Substitutions in an antibody Fv against a Deinococcus excisionase-family protein

The starting design was an antibody Fv seated against helices, strands and connecting loops of a putative DNA-binding protein of the excisionase family from Deinococcus.

Target: MTNHMTPLDTKDLTPMTDRTTLVPQVYTPKEAETLLRLSKNTVNALLNSGQLRAVRYGRKWLIPHAAIAEFLQAETQ

Starting design: VH: QVQLQQSGTELMRPGASVKISCKAFGYTFDELAINWMKQRPGQGLDWIGYIIPLLDLATNNRKFKGKATLTVDRSSSTAYMELSSLTSEDSAVYYCARGEPGTRYFAYWGQGTLVTVSA VL: DIVLTQSPTYLAVSLGQRATISCRASESVNFYGIELMHWYQQKPGQPPKLLIYRASNLASGIPARFSGSGSRTDFTLTINPVETDDVATYYCQQDLRTPYTFGSGTKLEIK

Co-folded model of the target and the binder:
Amino acid sequence: MTNHMTPLDTKDLTPMTDRTTLVPQVYTPKEAETLLRLSKNTVNALLNSGQLRAVRYGRKWLIPHAAIAEFLQAETQ
Amino acid sequence: QVQLQQSGTELMRPGASVKISCKAFGYTFDELAINWMKQRPGQGLDWIGYIIPLLDLATNNRKFKGKATLTVDRSSSTAYMELSSLTSEDSAVYYCARGEPGTRYFAYWGQGTLVTVSA
Amino acid sequence: DIVLTQSPTYLAVSLGQRATISCRASESVNFYGIELMHWYQQKPGQPPKLLIYRASNLASGIPARFSGSGSRTDFTLTINPVETDDVATYYCQQDLRTPYTFGSGTKLEIK
């Protein structure tokens, strides 16, 4: 398996059916409750305030994986 | 109808502290951040920070750490900003503002509070 | 911090003509295909008024003669045609990350 990223391989990386590359995932608010171990009310407040970044699609929140990572890295002080 | 009503003009001396208020009307106060901005005469806008009332969670621009303290009183739907150790550099109009849910751009602004610090 | 540089600082435009105001960000403000750049109008003695959000979306109650465009680091506010009511200072603002920052401002005048 040549997942190793040589200079030439990274330029030509065909999404090989996308099974070997990291693909950004999106989460629902309910999934974010589980991932962050936070209550529904807290997750809603973080979404509505913009503290947890998300994209609005229709009436639904779609929370990119990067937003979860960003939130977990935030300074608590 | 959404409205943010700020307290009136403050005439202050150097070294004092002042607390200005922002009372919210027409929406559920708890879940939406209140942001604060500073504007000195003839100058642009500086973002001071925000506070999320339900969480009592504030984040300040490093530029204002130690200068501005953000608080809320959820029972009166009022946000507060306290400015400490006032100097002439703190003379400005201060705004509170709110965005639509999930946004960090500001559709609703208070009328502004002028703070003047006389040397 | 993300620095927003506006140009020009002062802009004089004939009534009925087109005004173009530029905002350049020190780094891309794109978040998953969404441009996190916004525009405000401010008249003396008033708070800023939201004109354009997310680069190109017209805010509620704003006339269609205002428009926005751009991506990543380069953004433009266009007023066409310019009317007397448009005499004001214009600011861009990013919300990609804290501290949220505003541009230095562009004053529009009628010549």

Every structure and binding change here was computed, and none was confirmed by measurement. Numbering is sequential along each chain, with no antibody scheme. The heavy-chain loops covered the target's helix around Ala45 and Asn48 and the turn at Gly50 and Gln51. The light-chain loops met target Arg53, Val55, Pro64 and Ala66. Each mutant was made from the best design so far, the incumbent.

The first mutant had phenylalanine in place of both heavy-chain Leu54 and light-chain Tyr32, and leucine in place of light-chain Arg97. The originals had, respectively, grazed target Asn41 and Ala45, rested on Pro64 and Ala66, and brushed Arg53. What this produced was essentially unaltered predicted binding. Heavy-chain Phe54 sat more snugly, but the light chain lost its packing on target Pro64, so the effects may have cancelled.

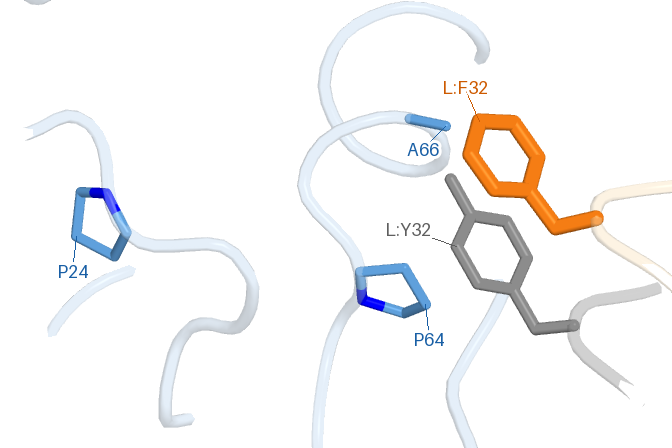
Phenylalanine (orange) in place of light-chain Tyr32 (gray), with target Pro24, Pro64 and Ala66 (blue). Only one of the repeated predictions is pictured each time, with dashes for its possible hydrogen bonds; the description keeps to bonds found in a majority of the models.

Next came tyrosine in place of light-chain Leu96, whose backbone hydrogen-bonded to target Arg53. The computed result was parity with the incumbent. The backbone bond survived, and the ring added no contact.

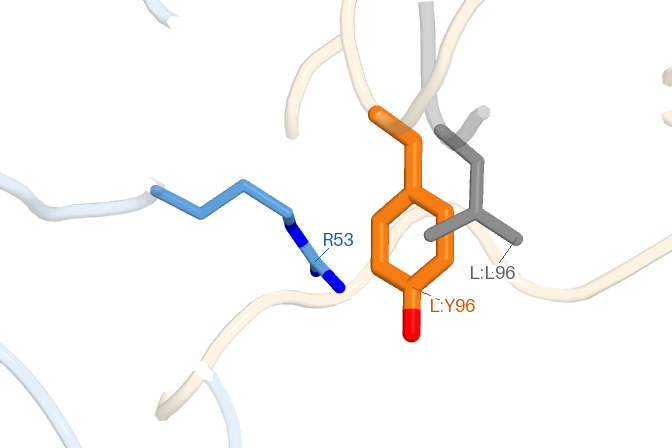
Tyrosine in place of light-chain Leu96, with target Arg53.

Tryptophan in place of light-chain Asp95 altered another backbone partner of target Arg53. I'd call it a loser for predicted binding. No reliable pose emerged, but trading a small acid for a bulky ring beside an arginine plausibly cost both fit and attraction.

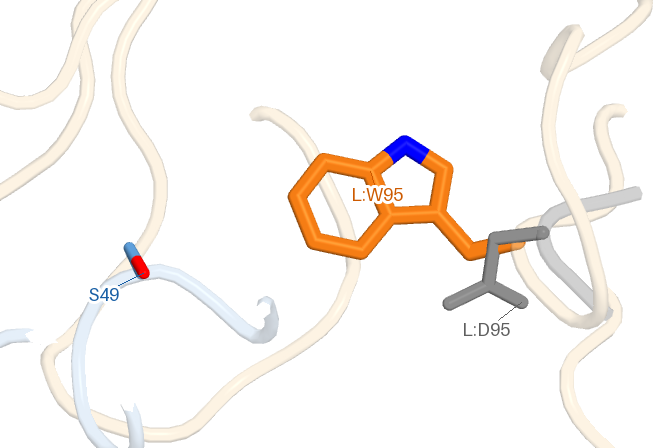
Tryptophan in place of light-chain Asp95, with target Ser49.

Valine in place of heavy-chain Ile52, which lay against target Ser49, came with leucine in place of light-chain Tyr32, the ring on target Pro64 and Ala66. Given these, the model expected diminished binding. Both smaller side chains may have lost packing, though the complex was too uncertain to tell.

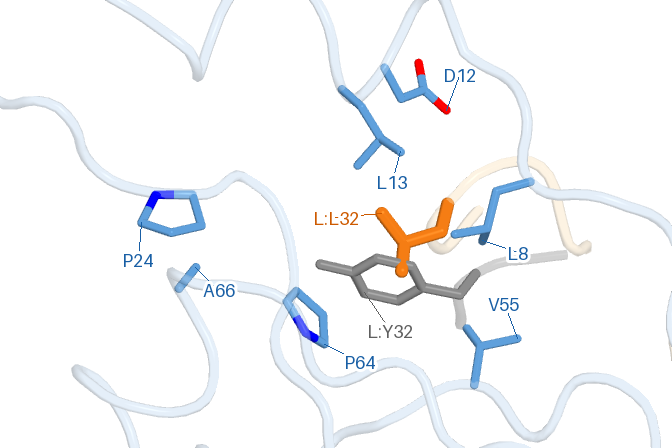
Leucine in place of light-chain Tyr32, with target residues including Val55, Pro64 and Ala66.

Serine went in place of heavy-chain Arg104, which lay on target Gly50 and bonded to its backbone, near the like-charged Arg53. Afterwards the binder was predicted to hold on more loosely than the incumbent. Its placement was unclear; presumably arginine's reach was worth more than relief from repulsion.

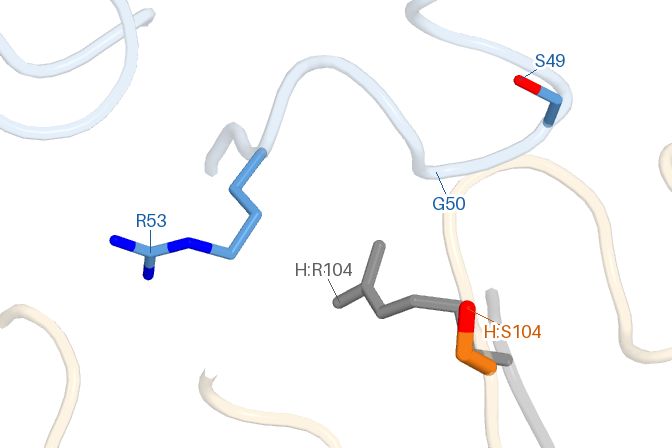
Serine in place of heavy-chain Arg104, with target Ser49, Gly50 and Arg53.

Another mutant had glutamine in place of heavy-chain Ala33, which touched target Ser49, and histidine in place of light-chain Phe31, which touched target Arg53 and Pro64. Relative to the incumbent, this made a poorer predicted binder, without a dependable pose. Crowding by glutamine or weaker packing by the polar histidine could have been responsible.

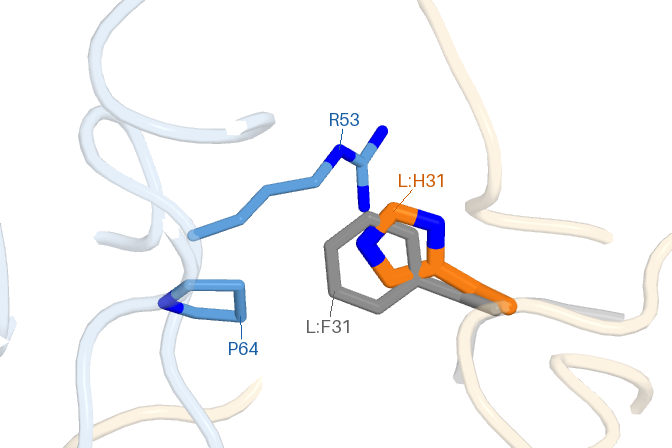
Histidine in place of light-chain Phe31, laid onto the earlier pose, with target Arg53 and Pro64.

Leucine in place of heavy-chain Ile52 and tyrosine in place of light-chain Phe31 revisited the contacts with target Ser49, Arg53 and Pro64. With them came aspartate in place of heavy-chain Thr103, which skimmed target Asn48 and Ser49. The trio produced weaker modelled binding. With no trustworthy structure, contacts could not explain why.

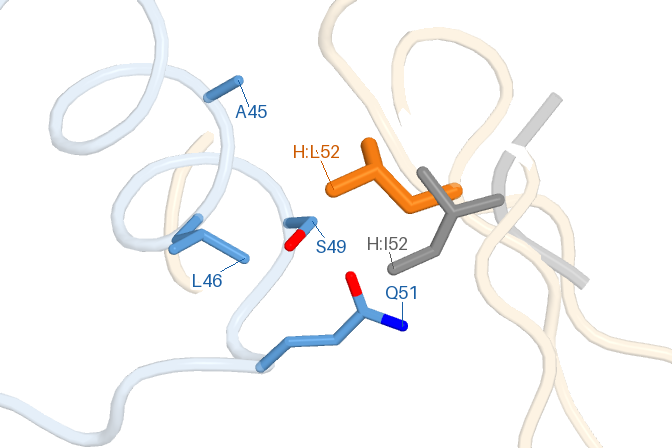
Leucine in place of heavy-chain Ile52, with target Ala45, Leu46, Ser49 and Gln51.

Leucine in place of heavy-chain Pro101 changed a residue that only grazed target Asn48 and Trp61. Computed binding came out level with the incumbent. Leucine settled against target Asn48 and Arg56, but the pose shifted and heavy-chain Ala33 left target Ser49, perhaps an even trade.

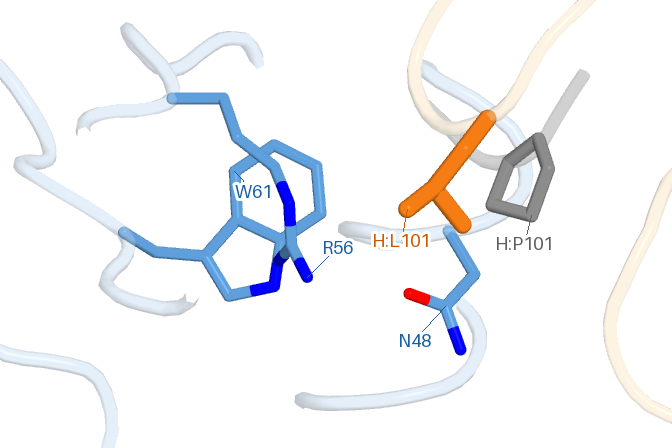
Leucine in place of heavy-chain Pro101, with target Asn48, Arg56 and Trp61.

Then came glutamine in place of light-chain Leu96, which held target Arg53 by its backbone alone. I'd call this a winner for predicted binding, and it became the incumbent. Glutamine kept that bond and added a side-chain hydrogen bond to the same arginine, which heavy-chain Arg104 now leaned against too. An amide oxygen is a good acceptor for arginine, likely explaining the gain.

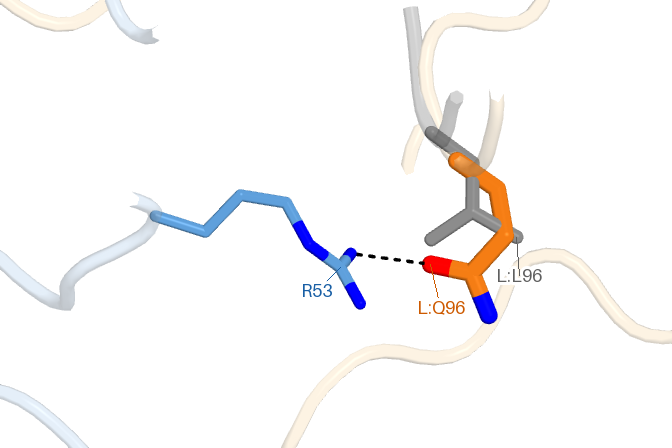
Glutamine in place of light-chain Leu96, with target Arg53.

The next mutant had leucine in place of heavy-chain Pro101, lysine in place of heavy-chain Gly102, a backbone partner of target Asn48, and glutamate in place of light-chain Gln96, the partner of target Arg53. The model expected unaltered binding, so the incumbent stayed. In a shifted pose, lysine lay along target Leu47 and Trp61 and added a bond to Asn48. That may have been offset as glutamate lost the side-chain bond to target Arg53 and heavy-chain Arg104 lost its bond to target Gly50.

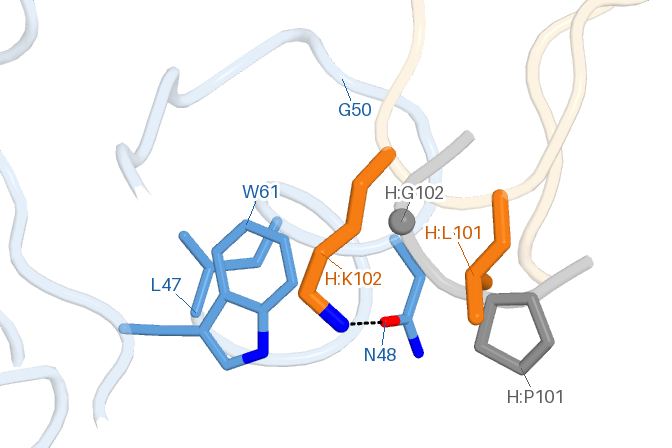
Lysine and leucine in place of heavy-chain Gly102 and Pro101, with target Leu47, Asn48 and Trp61.

Serine in place of the loosely engaged heavy-chain Pro101 was combined with tryptophan in place of light-chain Phe31 and valine in place of light-chain Tyr32. The phenylalanine had covered target Arg53 through Val55, and both old rings touched Pro64. This binder was predicted to hold on more tightly, and all three substitutions were carried forward. Serine hydrogen-bonded to target Asn48, while tryptophan extended to target Ala67 and bonded to Glu70. Valine contributed little contact. The new hydrogen-bond donors probably helped, though neither was tested alone.

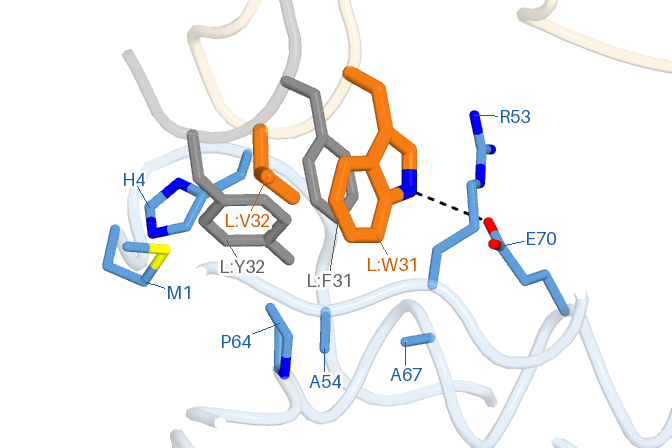
Tryptophan and valine in place of light-chain Phe31 and Tyr32, with target Arg53, Pro64, Ala67 and Glu70.

Alanine in place of heavy-chain Ser101 and phenylalanine in place of heavy-chain Gly102, both partners of target Asn48, came with aspartate in place of light-chain Tyr100, then bonded to target Gln51. This made a poorer predicted binder than the incumbent. Phenylalanine reached target Leu47 and Trp61, but the serine and tyrosine hydrogen bonds vanished, as did others to target Gly50 and Arg53. Those losses apparently outweighed the packing and a new salt bridge from light-chain Asp95.

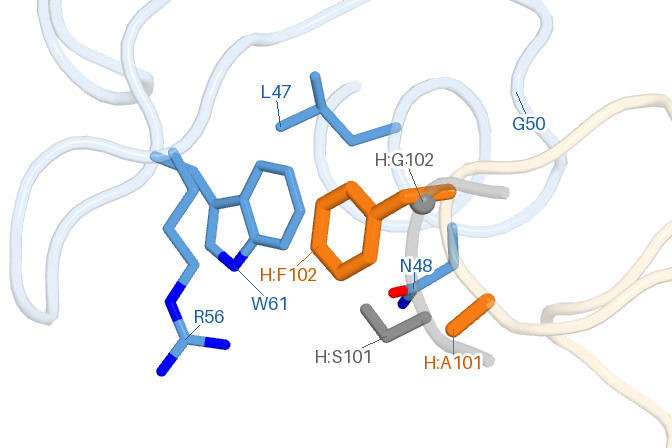
Phenylalanine and alanine in place of heavy-chain Gly102 and Ser101, with target Leu47, Asn48 and Trp61.

Asparagine went in place of heavy-chain Tyr50, which bonded to target Gln51, and arginine in place of light-chain Gln96, which bonded to target Arg53. What the pair produced was tighter predicted binding and a new incumbent. Asparagine scarcely reached target Gln51. Arginine kept the backbone bond and formed a salt bridge with target Glu70, while light-chain Asp95 formed one with target Arg53. This charge pairing plausibly outweighed repulsion between the arginines, although the substitutions were not separated.

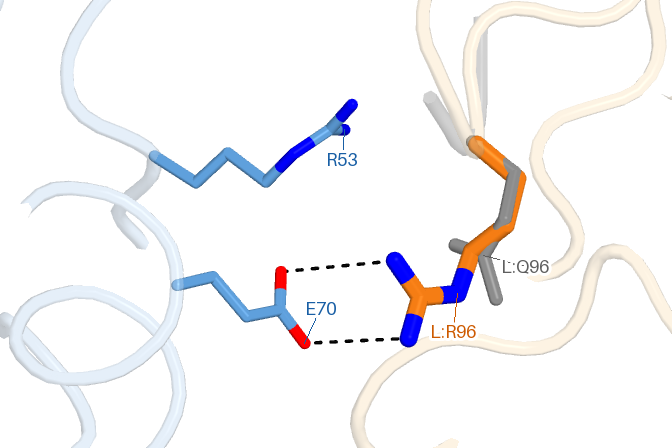
Arginine in place of light-chain Gln96, the old binder laid onto the new pose, with target Arg53 and Glu70.

Glutamine in place of heavy-chain Arg104, alanine in place of light-chain Ile34 and valine in place of light-chain Arg96 followed. The arginines had bonded to target Gly50 and Glu70 respectively, and the isoleucine brushed Val55. The computed result was a large loss against the incumbent. Glutamine bonded to the backbone of target Ser49 instead, alanine made no steady contact, and both salt bridges disappeared, probably a major cost.

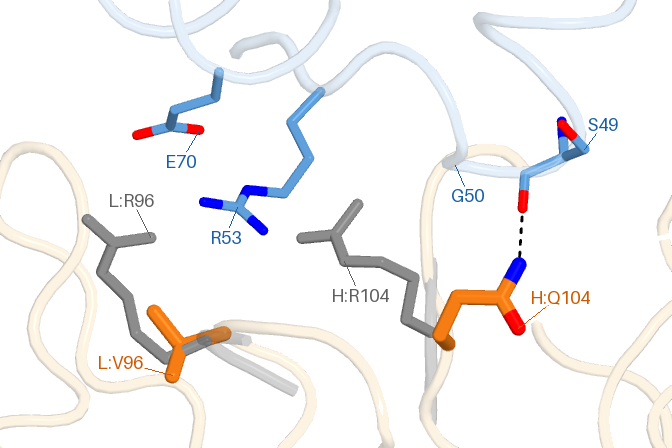
Glutamine in place of heavy-chain Arg104 and valine in place of light-chain Arg96, with target Ser49, Gly50, Arg53 and Glu70.

Tyrosine in place of heavy-chain Leu55, which nestled against target Thr42, Ala45 and Leu46, was paired with isoleucine in place of light-chain Gly33, which had no steady contact. I'd call this a heavy loser for predicted binding. No convincing pose formed; tyrosine may have crowded the helix, or losing glycine may have strained its loop.

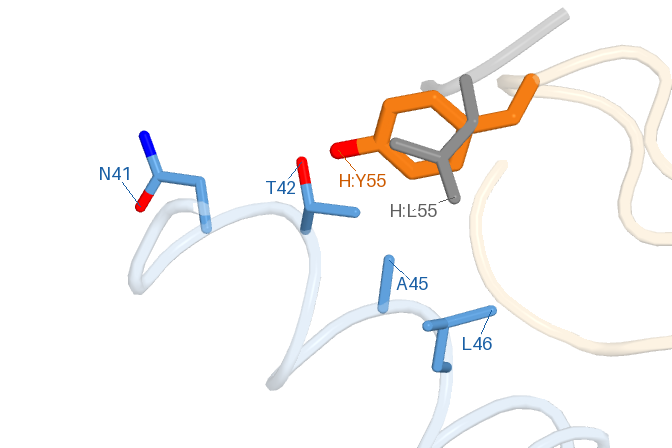
Tyrosine in place of heavy-chain Leu55, with target Asn41, Thr42, Ala45 and Leu46.

Histidine went in place of heavy-chain Ser101, now bonded to target Asn48 and Arg56, threonine in place of heavy-chain Gly102, also bonded to target Asn48, and serine in place of the peripheral light-chain Ile34. The model expected greatly diminished binding. Threonine touched target Asn48 and Trp61, but the pose moved and both heavy-chain positions lost their hydrogen bonds, the likeliest cause.

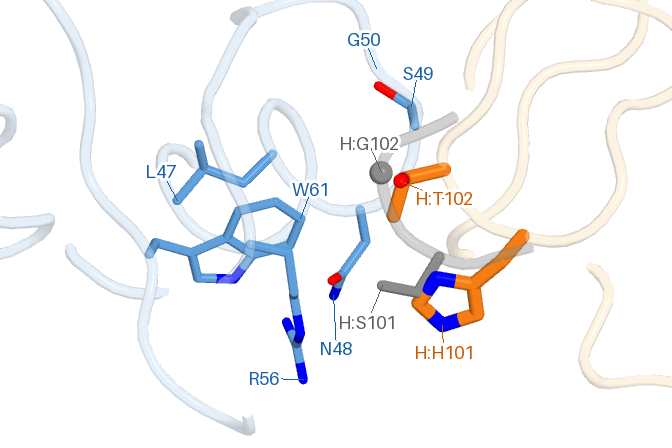
Threonine and histidine in place of heavy-chain Gly102 and Ser101, with target Asn48, Arg56 and Trp61.

Alanine in place of heavy-chain Leu57, which grazed target Leu46, came with isoleucine in place of light-chain Tyr53, a framework residue without steady contact. The binder was predicted to hold on about as tightly, and the incumbent stayed. Neither new residue engaged the target. Light-chain Asp95 lost its salt bridge, perhaps offset by heavy-chain Leu54 settling onto target Ala45.

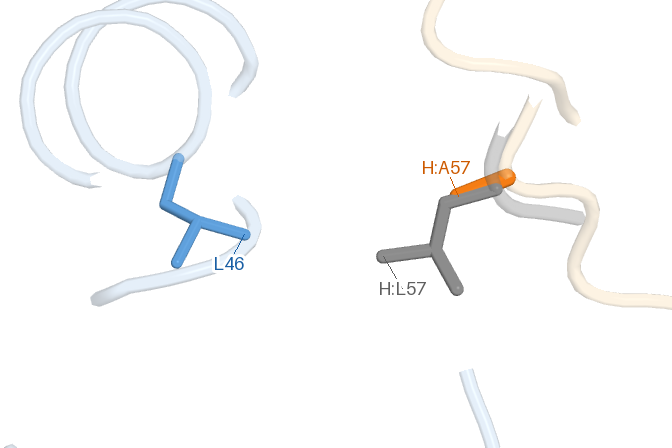
Alanine in place of heavy-chain Leu57, with target Leu46.

The best design overall carried heavy-chain Asn50 and Ser101 with light-chain Trp31, Val32 and Arg96. It was predicted to bind far better than the start, with moderate confidence in its interface.

Final design: VH: QVQLQQSGTELMRPGASVKISCKAFGYTFDELAINWMKQRPGQGLDWIGNIIPLLDLATNNRKFKGKATLTVDRSSSTAYMELSSLTSEDSAVYYCARGESGTRYFAYWGQGTLVTVSA VL: DIVLTQSPTYLAVSLGQRATISCRASESVNWVGIELMHWYQQKPGQPPKLLIYRASNLASGIPARFSGSGSRTDFTLTINPVETDDVATYYCQQDRRTPYTFGSGTKLEIK

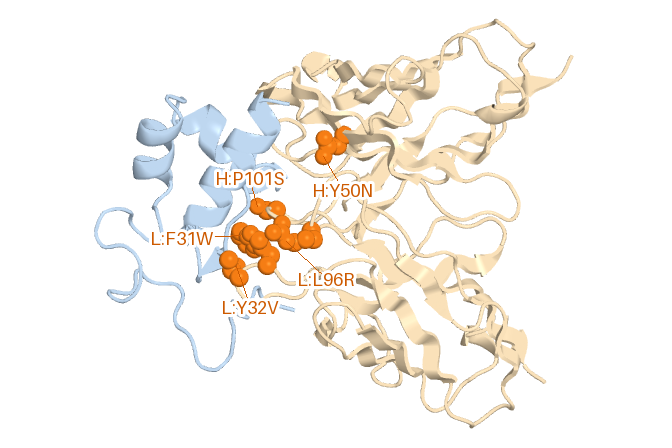
The final complex, target pale blue and binder pale orange, with changed side chains as orange spheres.

On the heavy chain, the predictions favored hydrogen bonds around the end of the target's helix: a small polar Ser101 and the backbone of Gly102 for target Asn48, and a long Arg104 for target Gly50. They also favored keeping heavy-chain Ala33, Ile52 and Leu55 as compact hydrophobic cover for that helix. On the light chain, they favored a broad aromatic at position 31, an acid at 95 facing target Arg53, and an arginine at 96 reaching target Glu70.

They argued against shortening heavy-chain Arg104, adding bulk at light-chain 95, or trading hydrogen bonds for packing near target Trp61. Extra bulk at heavy-chain 33 or 55 also looked risky, though that, like most of these preferences, rested on mutants with several substitutions.